The target was a pyridoxamine 5'-phosphate oxidase family protein.

Target sequence: MTTTPMPVLEELSAAEALRLMAGVPVGRVVFTEGALPAIRPVHFVLDDGGIVFRIVGAQRLADGLHNTVVAFQTDEYQADRGDGWTVTATGHATRITDQDEIARLARQLPLPWSDRGHMFRIEPELVTGRRLTR

Starting nanobody, numbered sequentially like the target: QVQLVESGGGLVQAGGSLRLSCAASGFTFSNRAMYWYRQAPGKEREWVAAIGVLGIRTRYADSVKGRFTISRDNAKNTVYLQMNSLKPEDTAVYYCNVPDYYGGILGPSYWGQGTQVTVSA

Predicted structure:
């Protein structure tokens, strides 16, 4: 039976963290819903430094999320190699309501736009990340 | 402890320019977005400008777009506001700001002492 060395954990610069985030298609929006923590996996893109995603839900979800502080997490980890990374951005989520901007951004996201979808931008106001290496 | 110290304010005639600085300490400056606000006498504090963590994305209030430029120098832990084509309506105390997210709650929690900008007609 072989053993795998323990990974070494290093902090990422904000620049490297955002670069790594841009290389994956799915992240997790972390927010408060009804006084409870909620996590939603979403497809996203980076646009002009902001994190743009679509979330499906009732209008009350969109209203409660608008102009609130949320976290957004992405990662990639290869357990067999013992390496990977995680990145978290914290900042305000705001609903995108301009129809020209919605149309432009919707083409970059993989699912068709629906009338129950709400498009949001998270401003990365605090960016942290860590890399695991063997 | 977080400290933000603004400087560079003063009295200037309409049409003139000023450059504000904000020296930051007590936190990791390079992974935080930074903000400028202003407050005129008898008015609520209002947002003026924001700069992202990499110094690339900038945003401005409509009232200052095209006249003000926010920038940052992460090696010096300093954020700047270049103010051109100043108007009497720009008269205010200017504050820099970094939001506090400790505990998962809140709007802005760290403010400097401010620097007075006075624009005479």
């Amino acid at each position: 039976m072989t053993t795998t060395p323990m990974p070494v954990l290093e902090e990422l610069s904000a620049a490297e963290a955002l670069r790594l985030m841009a290389g994956v298609p799915v992240g997790r929006v972390v927010f408060t819903e009804g006084a409870l923590p909620a996590i939603r996996p979403v497809h996203f893109v980076l646009d002009d430094g902001g994190i743009v995603f679509r979330i499906v839900g009732a209008q009350r979800l969109a209203d409660g999320l608008h102009n609130t502080v949320v976290a957004f997490q992405t990662d990639e980890y290869q357990a067999d190699r013992g390496d990977g990374w995680t990145v978290t951005a914290t900042g305000h989520a705001t609903r995108i309501t301009d129809q020209d901007e919605i149309a432009r951004l919707a083409r970059q996201l993989p699912l068709p736009w629906s009338d129950r979808g709400h498009m949001f931008r998270i401003e990365p106001e605090l960016v942290t990340g860590r890399r695991l290496t063997r | 402890q977080v400290q933000l110290v603004e400087s560079g304010g003063g009295l200037v005639q309409a049409g003139g320019s000023l450059r504000l600085s904000c020296a930051a300490s007590g936190f990791t400056f390079s992974n935080r977005a930074m903000y400028w606000y202003r407050q005129a006498p008898g008015k609520e504090r209002e947002w003026v400008a924001a700069i992202g963590v990499l110094g690339i994305r900038t945003r401005y209030a409509d009232s200052v777009k095209g006249r003000f430029t926010i920038s940052r120098d992460n090696a010096k832990n300093t954020v700047y506001l270049q103010m051109n084509s100043l108007k009497p309506e720009d008269t205010a105390v200017y504050y820099c700001n970094v939001p506090d997210y400790y505990g998962g709650i809140l709007g802005p929690s760290y403010w400097g002492q401010g620097t007075q900008v006075t624009v005479s007609a």

All structures and binding effects described here came from computation, not measurement.

## Candidate 1: positions 35 and 57

Y35V with R57E was probably a much worse binder, with no reliable placement on the target. In the starting design, Y35 in CDR1 hydrogen-bonded to target E125, and R57 in CDR2 formed salt bridges with target D48 and E123. Valine could not supply that hydrogen bond, and glutamate presumably faced repulsion from the acidic pair.

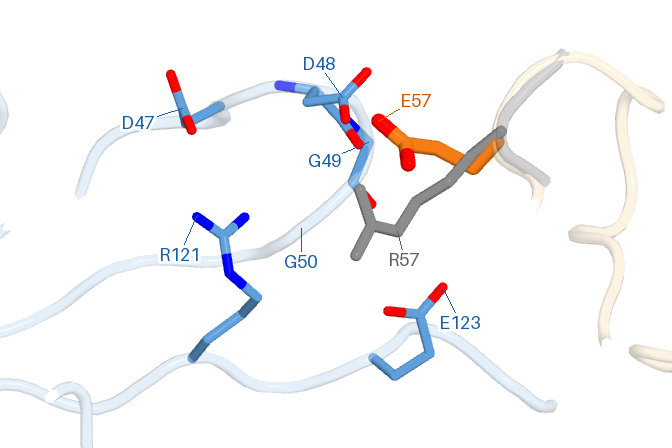
R57E laid onto the earlier pose near target D48, R121 and E123, with the old side chain gray, the new one orange and target residues blue. These views use one predicted model apiece and draw its polar contacts as dashes; the text counts only contacts that most of the models share.

## Candidate 2: positions 32 and 101

What R32Y and Y101F did to predicted binding was strengthen it, and both entered the running best. In CDR1, tyrosine lay against target L126, as arginine had. In CDR3, phenylalanine kept the packing against target V69, T90, E125 and L126 but gave up the hydrogen bond to E125. Binder N31 also lost a hydrogen bond to the target's V127 backbone. Less polar side chains may have suited this surface, though neither substitution was tested alone.

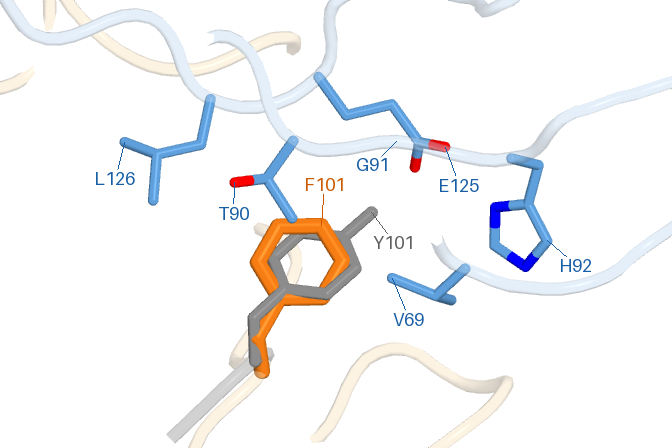
Y101F beside target V69, T90, E125 and L126.

## Candidate 3: positions 99 and 107

Given P99K and G107L, the model expected essentially unaltered binding, and neither was retained. Both sat in CDR3, where residue 99 only grazed target E125 and residue 107 made no lasting contact, before or after.

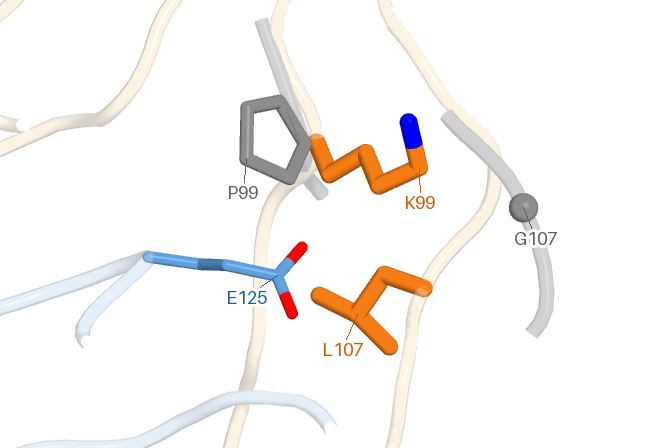
P99K and G107L, shown with target E125.

## Candidate 4: positions 99 and 101

P99V with F101R probably bound far more weakly, and no dependable complex emerged. P99 had hardly met the target, whereas F101 had rested on a patch including target V69 and L126. Replacing that ring with a flexible, charged side chain was the likelier cause.

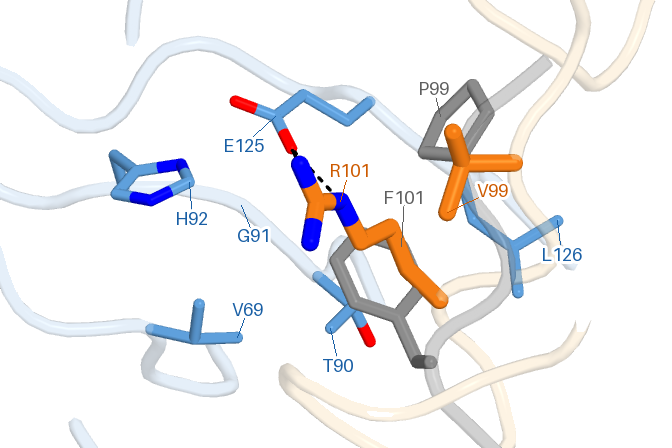
F101R and P99V, shown with target V69, T90, E125 and L126.

## Candidate 5: positions 32, 101 and 109

Together, Y32H, F101Y and S109D sharply weakened predicted binding and left the pose uncertain. Histidine put a smaller, more polar ring where Y32 had met target L126, while F101Y restored the original hydroxyl. S109 in CDR3 had made no stable contact. Their separate effects could not be resolved.

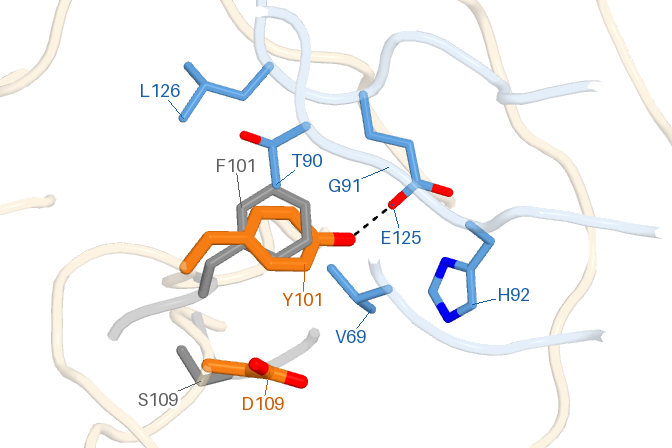
F101Y and S109D, shown with target V69, T90, E125 and L126.

## Candidate 6: positions 57 and 105

With R57S and I105L, the model expected diminished binding. Serine only brushed target E123, losing the salt bridges that arginine had made there and with D48. Residue 105 in CDR3 had no consistent contact in either form, so the lost charge pairing was the more plausible explanation.

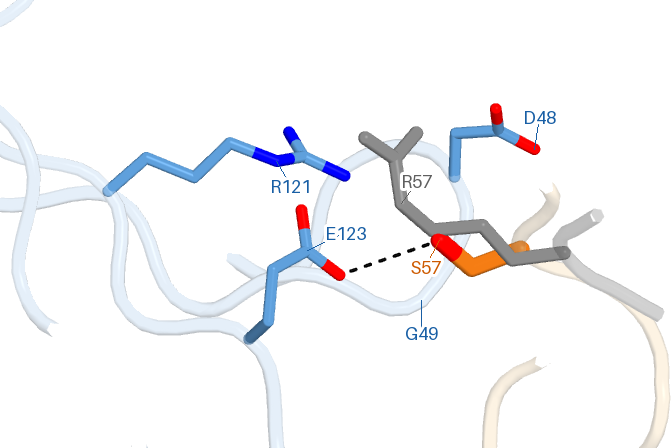
R57S near target D48, R121 and E123.

## Candidate 7: positions 31, 33 and 101

N31V, A33E and F101W probably made a much poorer binder, which the model could not place with confidence. N31 and A33 in CDR1 had formed backbone-to-backbone hydrogen bonds with the target strand at V127 and E125, respectively. A33 had also packed against E125, so glutamate there risked crowding and repulsion. Tryptophan may also have been too large for the space F101 occupied.

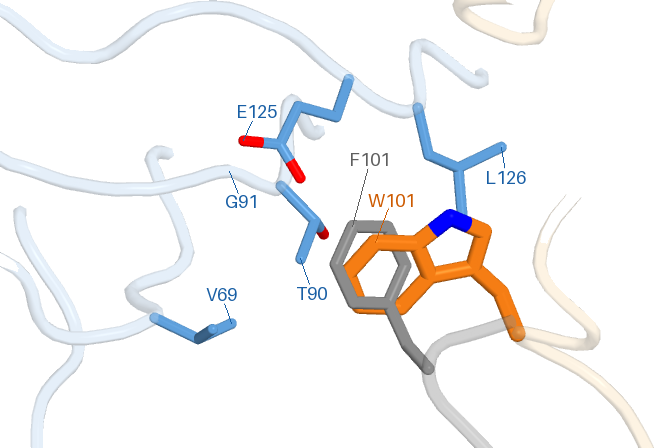
F101W beside target V69, T90, E125 and L126.

## Candidate 8: positions 100, 101 and 105

What D100G, F101A and I105L did to computed binding was weaken it greatly, leaving no trustworthy pose. Of these CDR3 residues, only F101 had held steady contact with the target. Losing its ring likely mattered most, although glycine could also have loosened the loop.

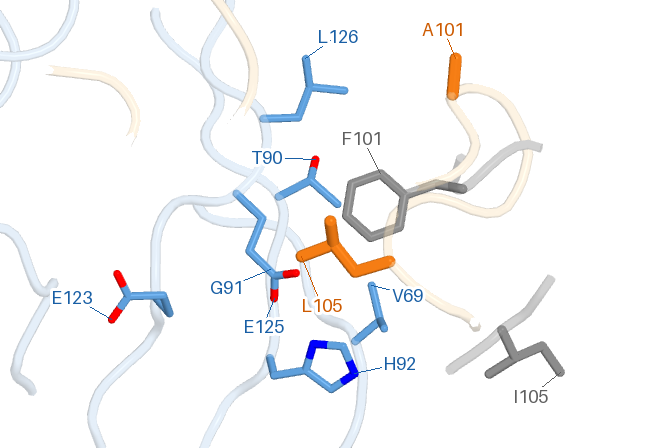
F101A and I105L laid onto the earlier pose, with target V69, T90, E125 and L126.

## Candidate 9: positions 57 and 101

Given R57Y and F101Y, the model expected greatly reduced binding and found no convincing arrangement. Tyrosine at 57 lacked the charge to pair with target D48 and E123, though the returning hydroxyl at 101 may have contributed.

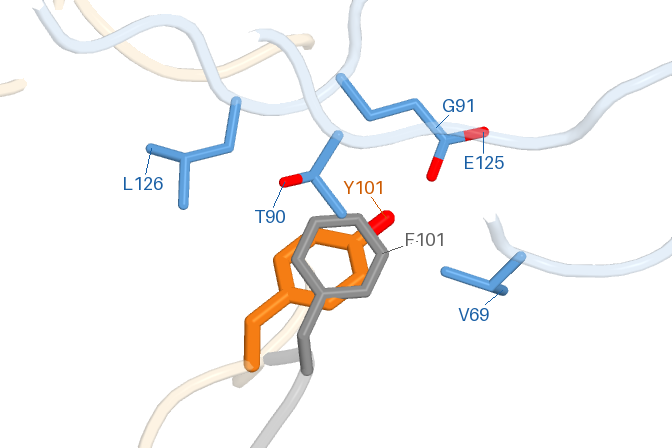
F101Y near target V69, T90, E125 and L126.

## Candidate 10: positions 99 and 101

P99Y with F101Y was probably a far weaker binder, again without a reliable pose. A bulky ring replacing proline, at the fringe of target E125, could have reshaped CDR3. Every return to Y101 had now fared badly, but always alongside other changes, and the starting design had accommodated that tyrosine.

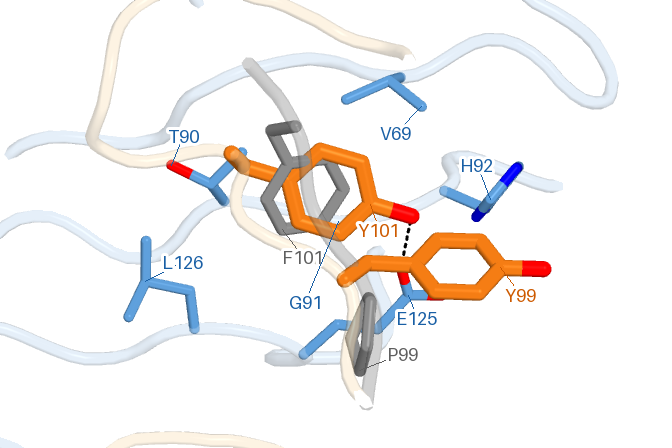
F101Y and P99Y, shown with target V69, T90, E125 and L126.

## Candidate 11: positions 30 and 99

The effect of S30G and P99K was to strengthen predicted binding, and the pair joined the running best. Residue 30 in CDR1 still only skimmed target A14, as residue 99 did target E125, so the contacts did not explain the gain. P99K had appeared in a neutral pair earlier, which hinted at a role for glycine's flexibility without establishing one.

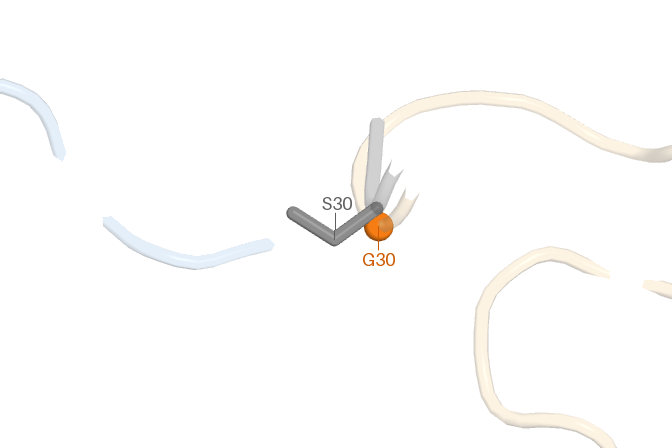
S30G, with no target residue close enough to be drawn.

## Candidate 12: positions 35 and 100

For Y35S and D100N, the model expected poorer binding. Serine lost the tyrosine's hydrogen bond to target E125, presumably for lack of reach, and residue 100 lost its faint contact with target L126. Binder V53 also stopped packing against target A14. A new salt bridge from binder K99 to E125 apparently did not compensate.

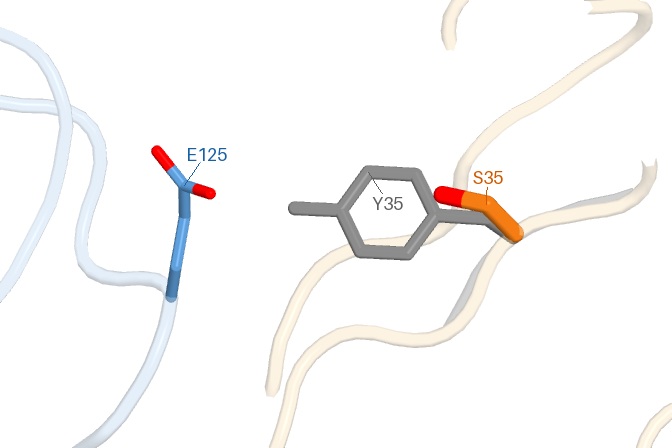
Y35S, shown with target E125.

## Candidate 13: positions 30 and 57

G30K with R57K probably bound much less well. K30 gained packing against target S13, while K57 kept the salt bridge to target D48 but lost both bridge and packing at E123. Arginine's broader charged group seemed better able to span these acids, although giving up glycine at 30 may also have been costly.

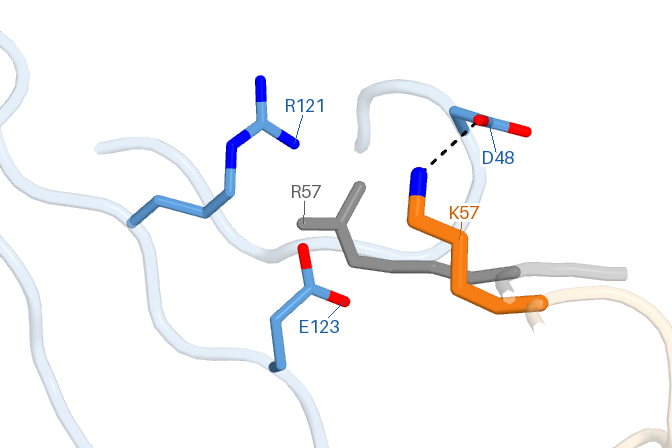
R57K near target D48, R121 and E123.

## Candidate 14: positions 32 and 35

What Y32M and Y35P did to modelled binding was weaken it severely, with the pose left in doubt. Methionine replaced the ring lying on target L126. Proline removed the hydroxyl that had bonded to target E125 and could have distorted the nanobody's own strand.

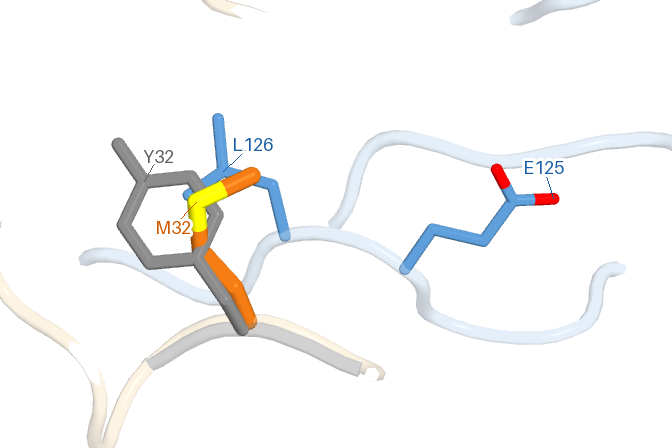
Y32M beside target E125 and L126.

## Candidate 15: positions 30 and 101

Given G30S and F101P, the model expected a steep fall in binding. Serine, like glycine, hardly touched target A14. Proline still packed against target T90 and L126 but not V69 or E125, and binder Y35 lost its hydrogen bond to E125. Binder Y102 gained a hydrogen bond to T90 and packing on L126, and binder R57 packed against D48, but this apparently could not replace the phenylalanine ring.

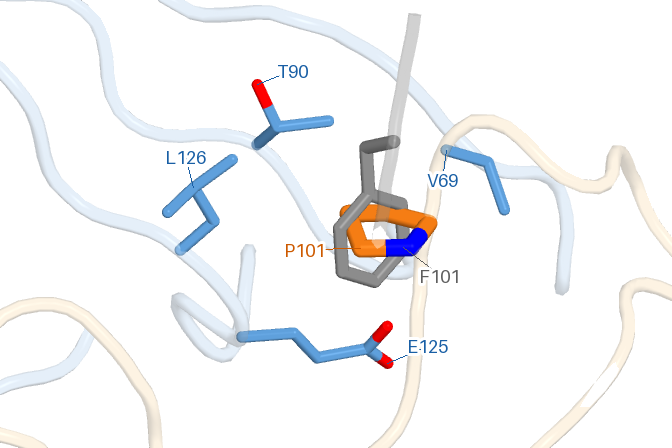
F101P beside target V69, T90, E125 and L126.

## Candidate 16: positions 53 and 106

V53N with L106M was probably a far worse binder and yielded no credible pose. V53 in CDR2 had nestled against target A14 and V127, nonpolar neighbours likely to suit an amide poorly. L106 in CDR3 had only grazed target V69, making its conservative replacement the lesser suspect.

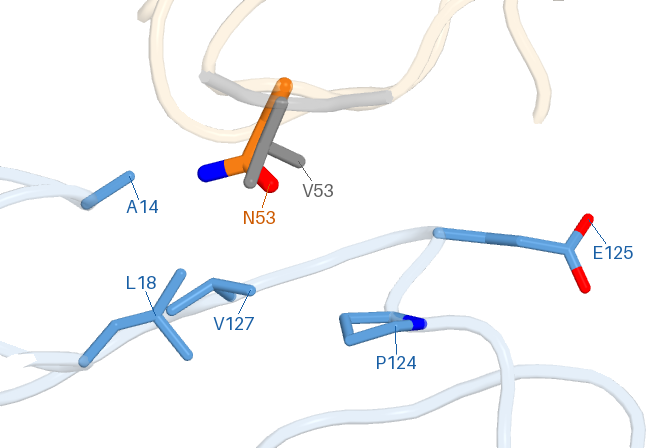
V53N laid onto the earlier pose near target A14, L18 and V127.

## Candidate 17: positions 31 and 104

N31D and G104K together weakened predicted binding considerably. Aspartate kept the backbone hydrogen bond with target V127 but lost the packing against it. In CDR3, G104 had lightly touched target V69, V70, A71 and T90, whereas lysine made no lasting contact. Both charges may have been unwelcome beside largely nonpolar surfaces.

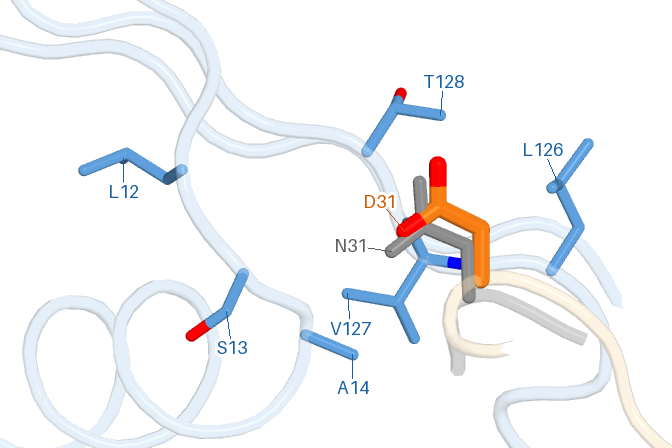
N31D near target A14, L126, V127 and T128.

## Candidate 18: positions 100, 104 and 107

With D100N, G104I and G107L, the model expected improved binding, and all were carried forward. Isoleucine packed against target F31, V69, V70 and A71, filling out a hydrophobic contact that glycine had only approached. Residue 100 lost its slight touch on target L126, and residue 107 still had no steady partner. G104I was therefore the likeliest contributor, though it was not isolated.

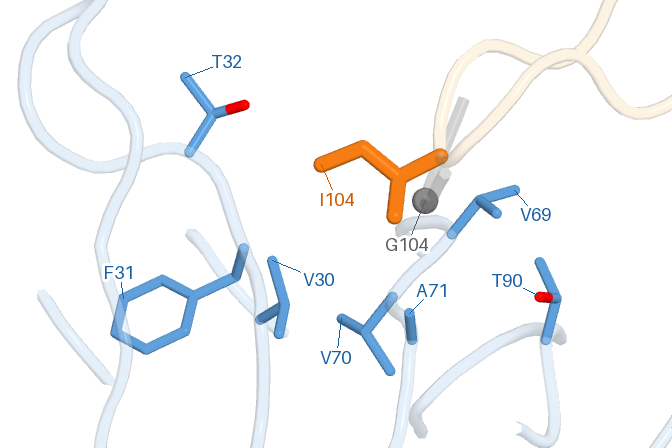
G104I beside target F31, V69, V70 and A71.

## What the predictions favored

Candidate 18 was the best overall, with a confidently modelled interface and far better predicted binding than the start. It carried S30G, R32Y, P99K, D100N, Y101F, G104I and G107L.

Final sequence: QVQLVESGGGLVQAGGSLRLSCAASGFTFGNYAMYWYRQAPGKEREWVAAIGVLGIRTRYADSVKGRFTISRDNAKNTVYLQMNSLKPEDTAVYYCNVKNFYGIILLPSYWGQGTQVTVSA

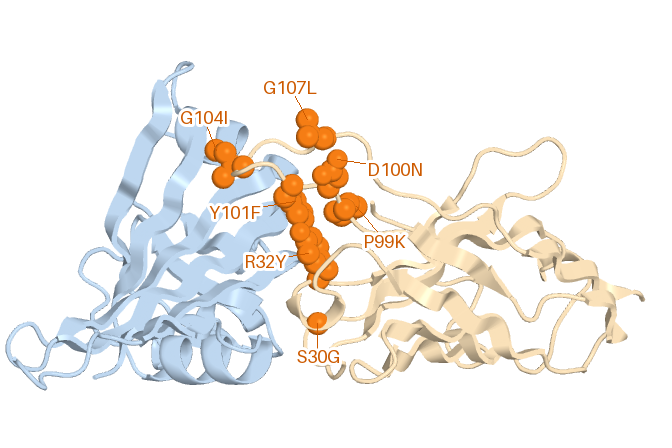
The final complex, with the target pale blue, the binder pale orange and side chains differing from the start as orange spheres.

The predictions favored a binder that paired with the target's E125–V127 strand through the backbones of N31 and A33, with Y32 resting on L126. Target acids were met by the long hydrogen-bond donor Y35 and the positive K99 at E125, and by R57 spanning D48 and E123.

Nonpolar side chains carried the rest. Binder V53 and L54 covered the target helix at A14, A15 and L18, and F101 lay across target V69, T90, E125 and L126. Binder I104 extended that packing to target F31, V70 and A71, with binder L106 also on V69.

Although substitutions were always tested in combination, the predictions argued against replacing R57 or F101, shortening Y35, adding an acid at 31 or 33, or putting polar or charged side chains at 53 or 104.